# Design review: an antibody Fv against a Thermoproteota ACT domain-containing protein

Target, an ACT domain-containing protein from Thermoproteota: MAAQGIGIYVIEVSAFNGMDAIMRLSNMARRAKLEYRNISASFDGRVVRMRIEAVGEEKEVRWLAAKMERMPEVYAVAAKRLS

Starting Fv, numbered sequentially along each chain: VH: QVQLQESGPGLVKPSETLSLTCTVSGGSISFSKSRWGWIRQPPGKGLEWIGSIFNAEGTIYNPSLKSRVTISVDTSKNQFSLKMNSMTAADTAVYYCARGVTIIPYGDGLIFVHVIYYWGQGTLVTVSS VL: QSALTQPPSVSGAPGQRVAISCTGSSADIGSINPVHWYQQLPRTAPKLLIYGDSERPSGVPDRFSGSQSGTSASLVITGLQPEDEADYFCQSTTFLGIYHVFGTGTKVTVL

Computed backbone of the complex, before any changes:
């Protein structure tokens, strides 16, 4: 039971302002206490969708997702455990 | 309670530009995280999302319509607008403006953000010579 | 345009159960792309009926229910009433709020 809070998570986020949004989202991710397995992004004009695979505690994933959702240019955030 | 009312011409000639305006009352169009959209419905057919504007500046368009659509906001009049170029008979439809509402449901796991729509009454636009 | 697929029509007698399917790709419907449902009575604007796959707004009778599995969603009407005769549309918010897609629509006929 020691690892119940630790898992593999996917965080997906959509935003406008293209590369500026990626830079700010990445800085938020850097501050989180998570280990990252993959970070990818795709663009449609100035709109970006960023996908982050992270390993760590659910509490830290929740903190990061909530932080990203409060960012003015973020349309949506979803975070889910892959288990 | 927020209310939406479409206004604009009901008749547009082929190849001309449609201009519609949505007047918002009972709330401010400029609230943070505000989403405002246009959706159309050809007579007897389904709904097609045209595009939305987020926070008065972040526009997103249906890829199939993107080349001829512009959505803009006039915060001083509490209105947002649709321009659609190069109208054809296939563009005849009821045009709705809509308020996109963000819902964050609680559940096991984590944050999920939903967008749902509350609709204006709609205005018929006919494309005819 | 990549619409969500719905049956064109379903019918039932008063008091019966009808179900409406809504099917998309994995990019359209899934655990992070929930489905919403709208009821459109004749000559009126669509009205929100179900959101987040299964949640009912205040004022929507509990004979309306929704569910989602895989890349499909379902709207079920039990105890079918004459006033339920309408068009029903599903909707998802694909690519996390970037694109919005509606279903092809289903006409419910009460026999």
């Amino acid at each position: 039971m020691a690892a119940q809070g630790i898992g593999i998570y996917v965080i997906e986020v959509s935003a406008f302002n293209g590369m500026d949004a990626i830079m700010r989202l990445s800085n938020m991710a850097r501050r989180a206490k998570l280990e990252y397995r993959n970070i990818s992004a795709s663009f449609d004009g100035r709109v970006v969708r960023m996908r982050i695979e992270a390993v760590g505690e659910e509490k830290e994933v929740r903190w990061l997702a909530a932080k990203m959702e409060r960012m003015p240019e973020v349309y949506a955030v979803a975070a889910k455990r892959l288990s | 309670q927020v209310q939406l009312q479409e206004s604009g011409p009901g008749l547009v000639k082929p190849s001309e530009t449609l201009s519609l305006t949505c007047t918002v009352s009972g709330g401010s169009i400029s609230f943070s995280k505000s989403r405002w959209g246009w959706i159309r419905q050809p007579p007897g057919k389904g709904l097609e999302w045209i595009g939305s504007i987020f926070n008065a500046e972040g526009t997103i368009y249906n890829p199939s319509l993107k080349s001829r659509v512009t959505i803009s906001v006039d915060t001083s009049k509490n209105q947002f607008s649709l321009k659609m170029n190069s109208m054809t008979a296939a563009d005849t439809a009821v045009y709705y403006c809509a308020r996109g509402v963000t819902i964050i449901p609680y559940g096991d796991g984590l944050i999920f953000v939903h967008v749902i729509y509350y609709w204006g009454q709609g205005t018929l636009v006919t494309v005819s010579s | 345009q990549s619409a969500l697929t719905q049956p064109p029509s379903v019918s039932g007698a008063p008091g019966q159960r009808v179900a409406i399917s809504c099917t998309g790709s994995s990019a359209d419907i899934g655990s992070i792309n929930p489905v919403h449902w709208y009821q459109q009575l004749p000559r009126t604007a669509p009205k929100l009926l179900i959101y987040g796959d299964s949640e009912r707004p205040s004022g929507v009778p509990d004979r309306f229910s929704g569910s989602q599995s895989g890349t499909s969603a379902s709207l079920v009407i039990t105890g079918l009433q004459p006033e339920d005769e309408a068009d029903y549309f599903c909707q998802s918010t694909t690519f996390l709020g970037i694109y919005h897609v509606f279903g092809t629509g289903t006409k419910v006929t009460v026999l």

All structures and outcomes here are model predictions, plausible but not verified by experiment.

## CDR-H2 and its surroundings

The first variant changed heavy-chain Ile60 to Val and Gly109 to Asn. Ile60 had rested on target Tyr75, while Gly109 had grazed target Glu58 and Arg62. The modelled interface deteriorated. Val60 kept the tyrosine contact and Asn109 only brushed target Lys80. Heavy-chain Lys33 lost its hydrogen bonds to the target backbone at Glu69, Met71 and Val74, a likely cost, so the starting design remained the baseline.

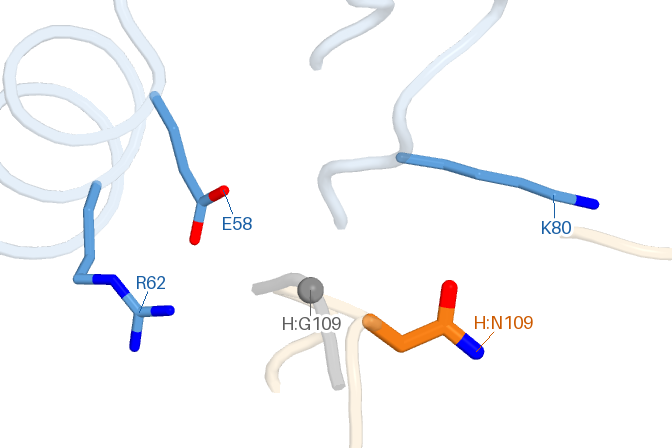
Heavy-chain Gly109 to Asn near target Glu58, Arg62 and Lys80, with the old side chain gray, the new one orange and target residues blue. Here and below, any dashes link polar atoms that lie close in one sampled model; the description keeps to bonds found in a majority of the models.

Next came heavy-chain Phe54 to Ile and Asn55 to Gly. The phenylalanine had lain against target Phe16, Val74 and Tyr75, and the asparagine had hydrogen-bonded to the backbone of target Pro72. Predicted affinity was lower. The model could not place the binder reliably, perhaps because CDR-H2 had given up an aromatic contact and a polar anchor together.

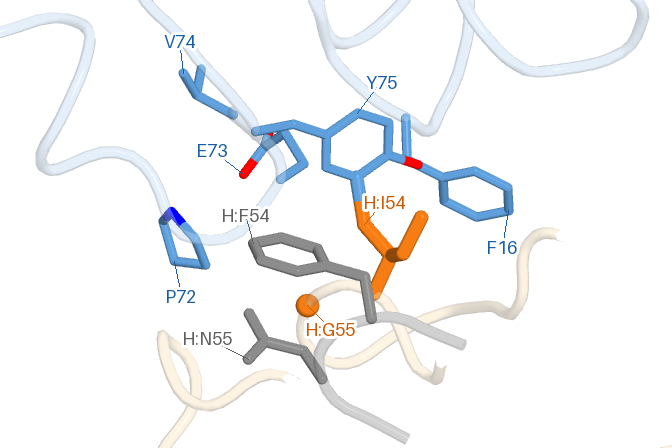
Heavy-chain Phe54 to Ile and Asn55 to Gly, with target Phe16 and Pro72 through Tyr75.

Heavy-chain Phe54 to His was paired with Val113 to Ile, at a CDR-H3 position that had touched target Ala76. The modelled interface deteriorated. His54 reached only target Tyr75, Ile113 made no lasting contact, and heavy-chain Lys33 lost its bonds to target Glu69 and Met71. The smaller, more polar ring probably covered the hydrophobic patch less well.

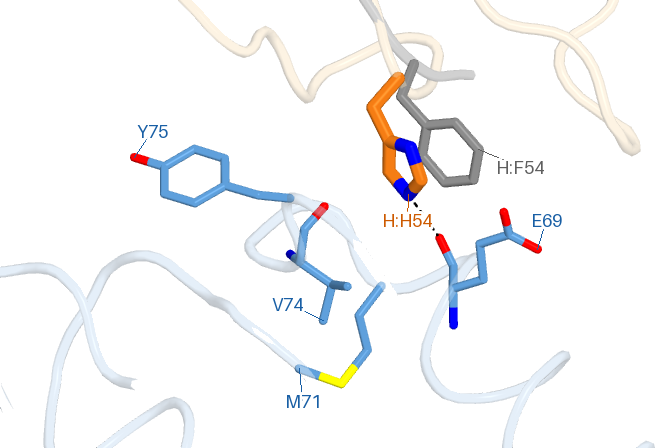
Heavy-chain Phe54 to His, the old binder overlaid on the new pose, with target Glu69, Met71, Val74 and Tyr75.

Another variant combined heavy-chain Phe54 to Val with Glu57 to Ile, where the glutamate had skimmed target Phe16. Predicted affinity fell. Val54 held only target Tyr75, and Ile57 made glancing contact with target Phe16 and Glu73, apparently too little to replace the ring.

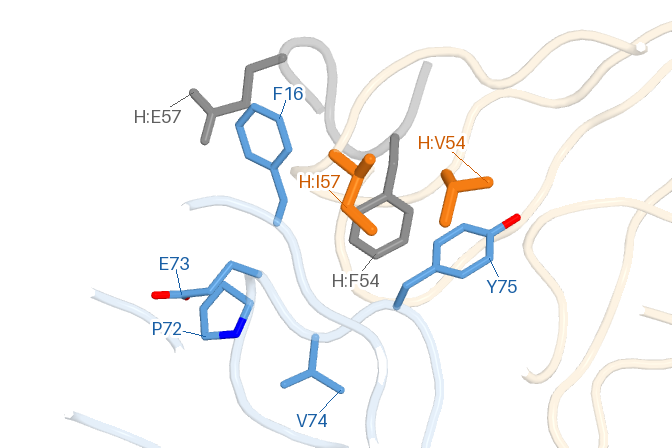
Heavy-chain Phe54 to Val and Glu57 to Ile, with target Phe16 and Pro72 through Tyr75.

## The light-chain loops and CDR-H3

Heavy-chain Thr59 to Met, at a position without steady target contact, accompanied light-chain Ser31 to Tyr, beside target Lys80. The result was a poorer modelled interface. Tyr31 kept the lysine contact and hydrogen-bonded to target Glu12, while Met59 stayed uninvolved. Heavy-chain Lys33 lost its backbone bonds, which may have outweighed the new one.

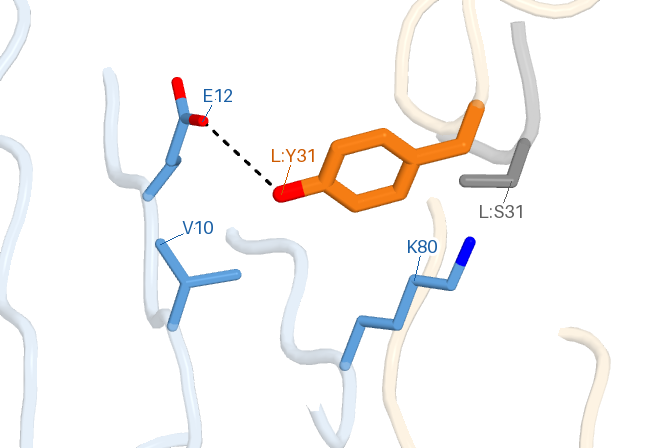
Light-chain Ser31 to Tyr, with target Val10, Glu12 and Lys80.

The next substitutions were heavy-chain Ile111 to Val and light-chain Phe95 to Tyr. Ile111 had touched target Ala65 and paired its backbone with target Ala79; Phe95 had leaned on target Arg49. Predicted affinity dropped. Tyr95 stayed on the arginine, but Val111 moved to target Ala78 without the backbone pairing. Heavy-chain Lys33 also lost its bonds, suggesting a less favorable seating of the heavy chain.

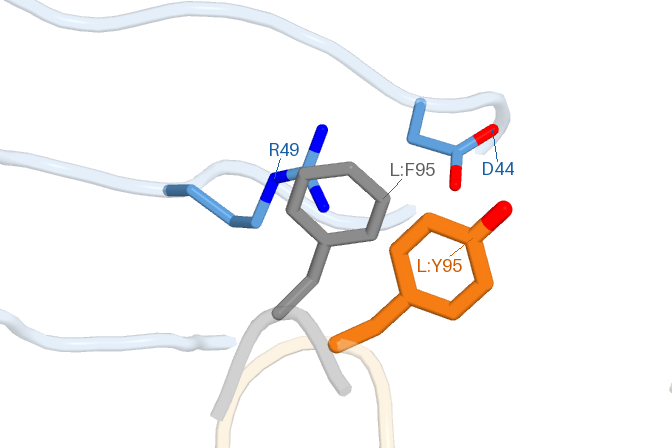
Light-chain Phe95 to Tyr, with target Asp44 and Arg49.

Heavy-chain Arg35 to Phe was tried with Leu110 to Phe. Arg35 had lain against target Tyr75 and bonded to its backbone, while Leu110 had contacted target Val61, Arg62, Ala79 and Lys80. The modelled interface improved, and both substitutions entered the baseline. Phe35 kept the Tyr75 contact, and heavy-chain His114 took over the backbone bond. Phe110 settled against Arg62 and Ala65 on the target helix and paired its backbone with Ala79. Aromatic rings plausibly suited both surfaces, though neither substitution was tested alone.

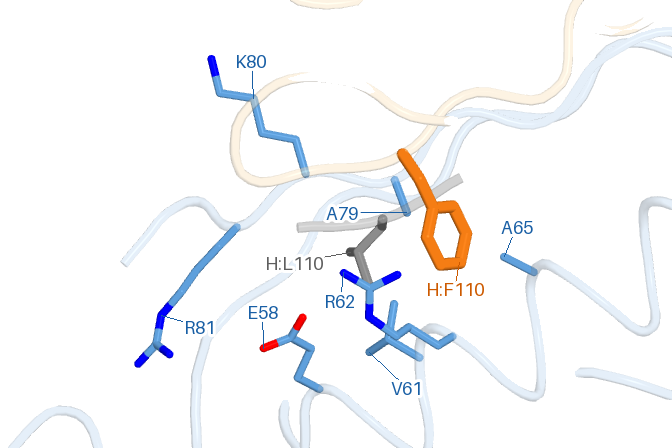
Heavy-chain Leu110 to Phe, with target Glu58, Val61, Arg62, Ala65 and Ala79 through Arg81.

On this baseline, heavy-chain Phe54 to Val was combined with light-chain Ile32 to Tyr. Phe54 had still covered its hydrophobic patch, and Ile32 had touched target Glu12 and Ala78. Predicted affinity was much lower, and no dependable binding pose emerged. Val54 had already appeared in a weaker variant, so the tyrosine could not be blamed alone.

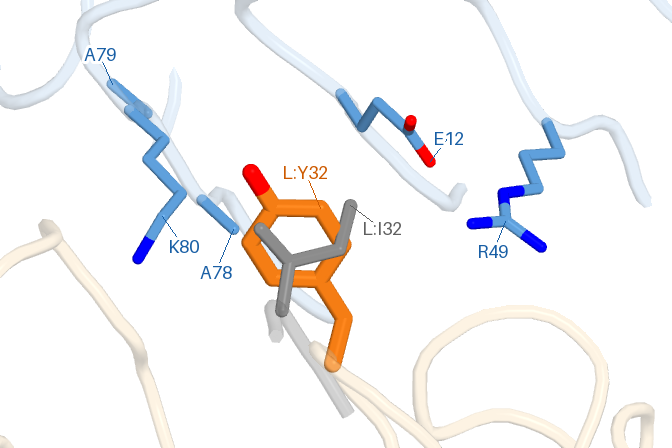
Light-chain Ile32 to Tyr, with target Glu12, Arg49 and Ala78 through Lys80.

Heavy-chain Thr102 to Asn went with light-chain Phe95 to Thr. Thr102 had grazed target Glu69, whereas Phe95 by now spread across target Ser42, Phe43, Val47, Val48 and Arg49. The modelled interface deteriorated. Asn102 hydrogen-bonded to Glu69, but Thr95 retained only Arg49, and light-chain Leu96 and Tyr99 lost packing on target Ser14 and Asp44, respectively. Threonine was probably too small to support CDR-L3 against the sheet.

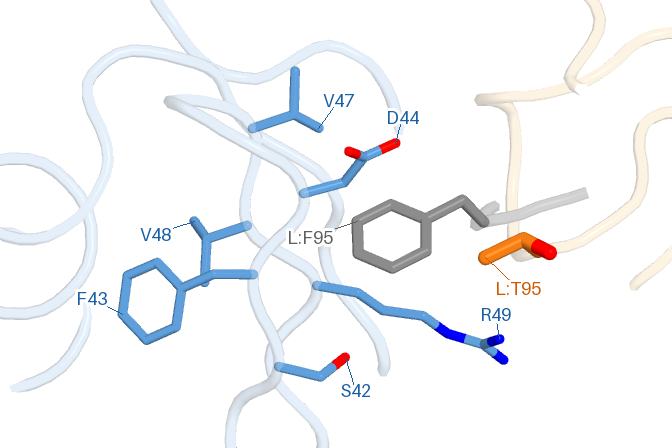
Light-chain Phe95 to Thr, with target Ser42 through Asp44 and Val47 through Arg49.

A further variant made heavy-chain Phe54 to Ser, on the patch around target Tyr75, and Gly109 to Val, where glycine had just reached target Ala79. Predicted affinity fell sharply. The binder's position became uncertain, consistent with a small polar side chain leaving the hydrophobic patch uncovered.

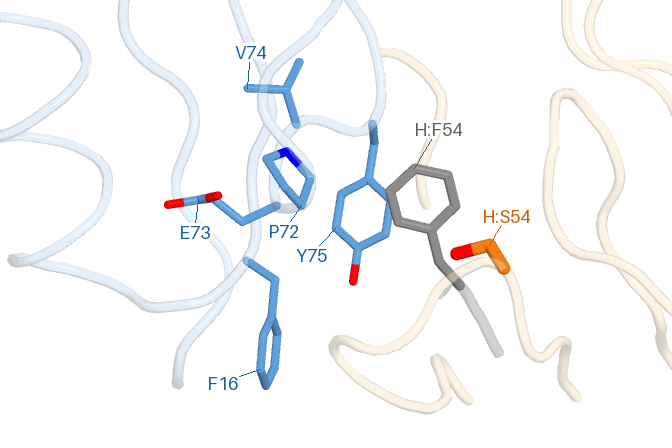
Heavy-chain Phe54 to Ser, with target Phe16 and Pro72 through Tyr75.

Light-chain Phe95 to Tyr returned, this time with Ile98 to Val. Phe95 had covered the strands around target Val47, and Ile98 had touched target Ser14, Val47 and Tyr75. The modelled interface worsened. Tyr95 only skirted the sheet, Val98 lost Ser14, and heavy-chain Lys33 lost its backbone bonds. The added hydroxyl may have been awkward to accommodate here.

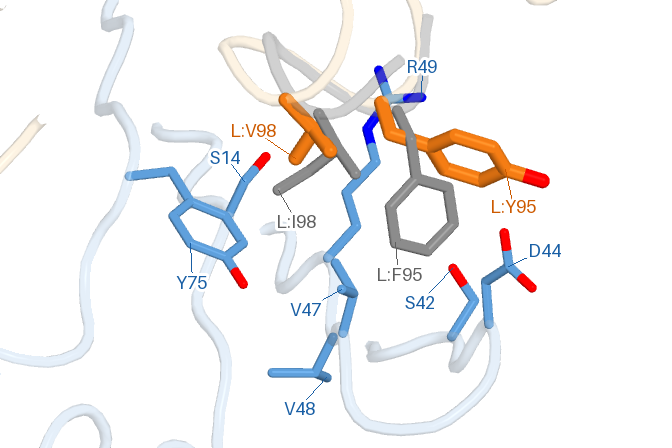
Light-chain Phe95 to Tyr and Ile98 to Val, with target Ser14, Ser42, Asp44, Val47 through Arg49 and Tyr75.

Heavy-chain Phe110 to Thr and light-chain Phe95 to Ile replaced the rings lying on the target helix and sheet, respectively. Predicted affinity was lower. Thr110 preserved the backbone pairing with target Ala79 but lost Ala65. Ile95 held only target Arg49, and light-chain Leu96 slipped off target Val13, Ser14 and Ala76. Branched side chains apparently could not match the rings' coverage.

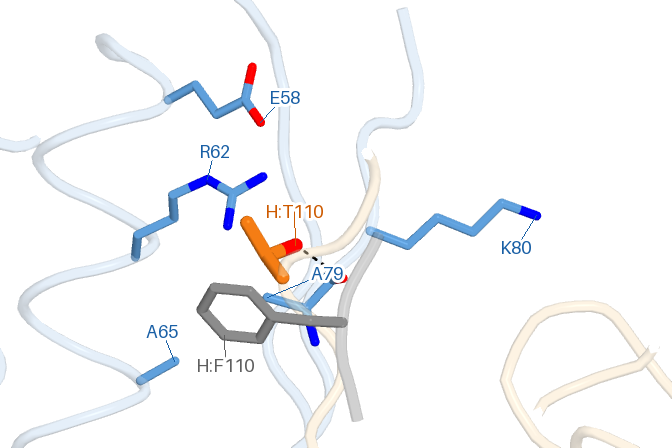
Heavy-chain Phe110 to Thr, with target Glu58, Arg62, Ala65, Ala79 and Lys80.

## Around target Phe16 and Tyr75

Heavy-chain Phe35 to Ile and Phe54 to Trp altered residues that had both rested on target Tyr75. The modelled interface deteriorated. Ile35 made no steady contact, while Trp54 bonded to the backbone of target Pro72 but left Phe16. CDR-H3 contacts rearranged, and heavy-chain His114 lost its bond to Tyr75. Poorer enclosure of that tyrosine was a plausible cause.

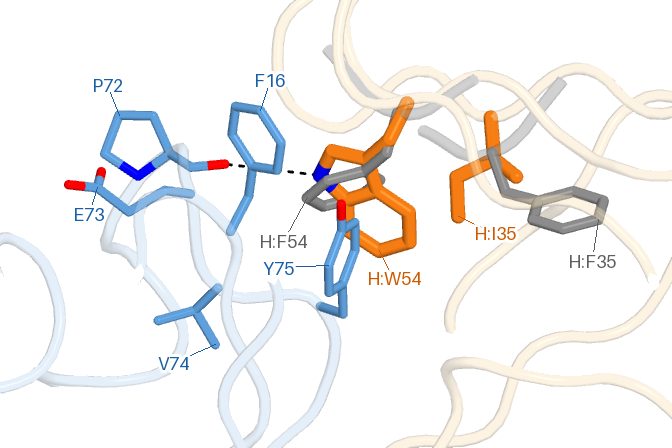
Heavy-chain Phe54 to Trp and Phe35 to Ile, with target Phe16 and Pro72 through Tyr75.

Heavy-chain Gly58 to Tyr was paired with light-chain Ser31 to Glu. The glycine had scarcely reached target Phe16, and the serine had sat against target Lys80. Predicted affinity was higher, and both substitutions were carried forward. Tyr58 lay against target Phe16, Asn17 and Glu73 and hydrogen-bonded to Asn17, while light-chain Ile98 also gained Phe16. The ring probably filled unused space, and Glu31 offered a complementary charge beside Lys80.

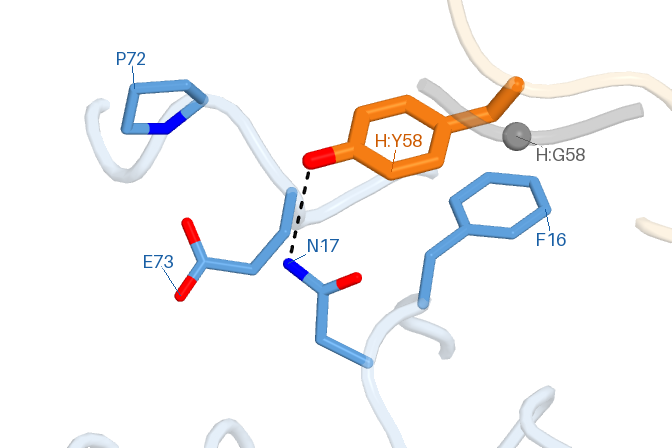
Heavy-chain Gly58 to Tyr, with target Phe16, Asn17, Pro72 and Glu73.

Heavy-chain Phe54 to Tyr came with Ile111 to Thr. Phe54 had contacted target Phe16, Val74 and Tyr75, and Ile111 had touched target Ala78. Predicted affinity was essentially unchanged, so the baseline stood. Both new residues kept those contacts, and Tyr54 added a bond to the Val74 backbone. That gain may have been offset as heavy-chain Ile60 left Tyr75 and heavy-chain Phe110 lost its pairing with target Ala79.

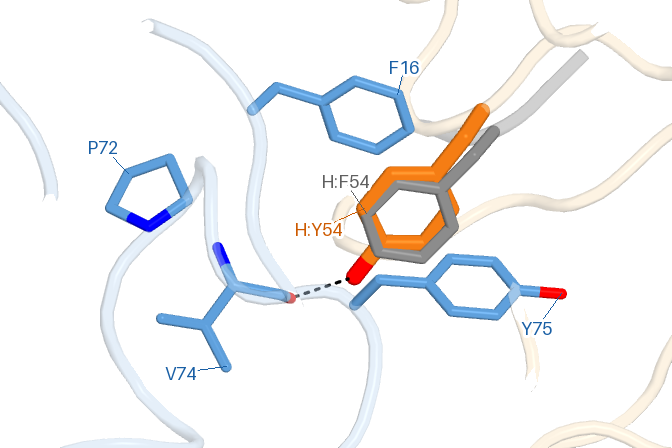
Heavy-chain Phe54 to Tyr, with target Phe16, Pro72, Val74 and Tyr75.

## Around target Lys80

Heavy-chain Gly109 to Val was next combined with light-chain Ile32 to Phe. Gly109 had brushed target Ala79, and Ile32 had touched target Glu12 and Ala78. The modelled interface improved, making this the baseline. Val109 met target Lys80, while Phe32 extended across target Val10, Glu12, Ala78, Ala79 and Lys80. The flat ring likely suited the sheet's small residues and the aliphatic stems of its charged ones.

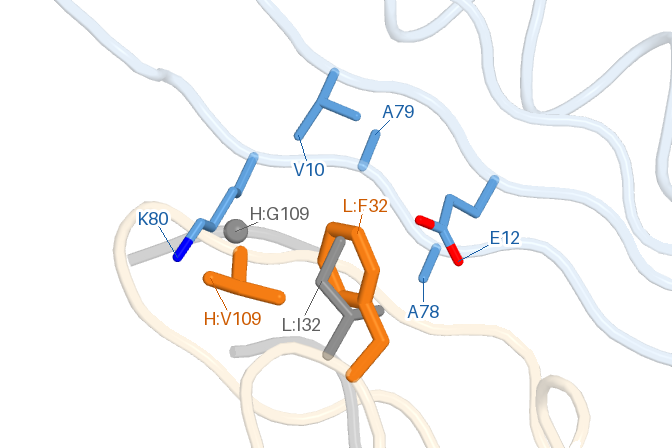
Light-chain Ile32 to Phe and heavy-chain Gly109 to Val, with target Val10, Glu12 and Ala78 through Lys80.

Heavy-chain Val109 to Gly and light-chain Glu31 to Ser restored the starting residues. Both Val109 and Glu31 had contacted target Lys80, the glutamate now through a salt bridge. Predicted affinity held about level, and the baseline was retained. Gly109 and Ser31 only grazed the lysine, so those contacts seemed dispensable. By inference, heavy-chain Tyr58 and light-chain Phe32 had supplied most of the gains in their respective variants.

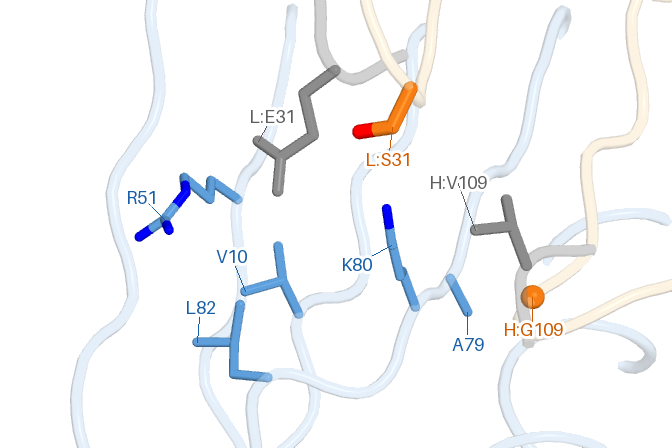
Light-chain Glu31 to Ser and heavy-chain Val109 to Gly, with target Val10, Arg51, Ala79, Lys80 and Leu82.

## What the target wants

The best design carried heavy-chain Phe35, Tyr58, Val109 and Phe110 with light-chain Glu31 and Phe32. Its interface was confidently modelled, and its predicted affinity was far higher than at the start.

Best design: VH: QVQLQESGPGLVKPSETLSLTCTVSGGSISFSKSFWGWIRQPPGKGLEWIGSIFNAEYTIYNPSLKSRVTISVDTSKNQFSLKMNSMTAADTAVYYCARGVTIIPYGDVFIFVHVIYYWGQGTLVTVSS VL: QSALTQPPSVSGAPGQRVAISCTGSSADIGEFNPVHWYQQLPRTAPKLLIYGDSERPSGVPDRFSGSQSGTSASLVITGLQPEDEADYFCQSTTFLGIYHVFGTGTKVTVL

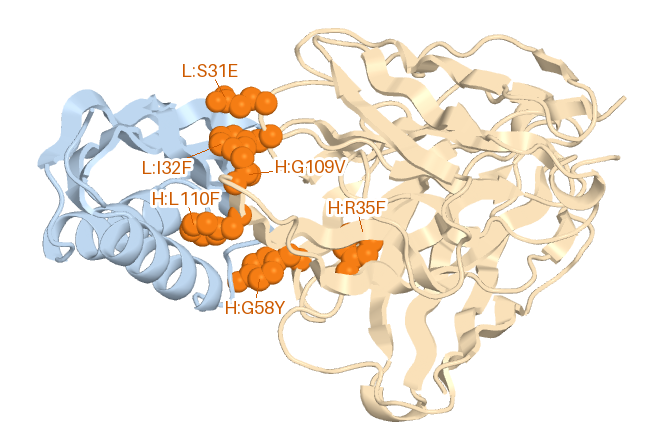
The whole final complex, with the target pale blue, the binder pale orange and side chains that differ from the start as orange spheres.

The predictions favored aromatic coverage of the target's hydrophobic surfaces. Around target Phe16 and Tyr75, that meant heavy-chain Phe35, Tyr58 and Phe54, with tyrosine also tolerated at position 54. Heavy-chain Phe110 suited the helix at target Arg62 and Ala65. Light-chain Phe32 and Phe95 suited the sheet near target Ala78 and Val47, respectively, alongside the aliphatic light-chain Leu96 and Ile98.

The favored designs also kept hydrogen bonds to the target backbone: heavy-chain Lys33 to Glu69, Met71 and Val74, heavy-chain His114 to Tyr75, and CDR-H3 along the strand at Val77 and Ala79. Extra contacts to target Lys80 appeared optional.

Although substitutions were always tested in pairs, the predictions argued against smaller residues or tryptophan at heavy-chain 54, against tyrosine, threonine or isoleucine at light-chain 95, and against gaining a peripheral hydrogen bond at the expense of ring packing or the heavy-chain Lys33 anchor.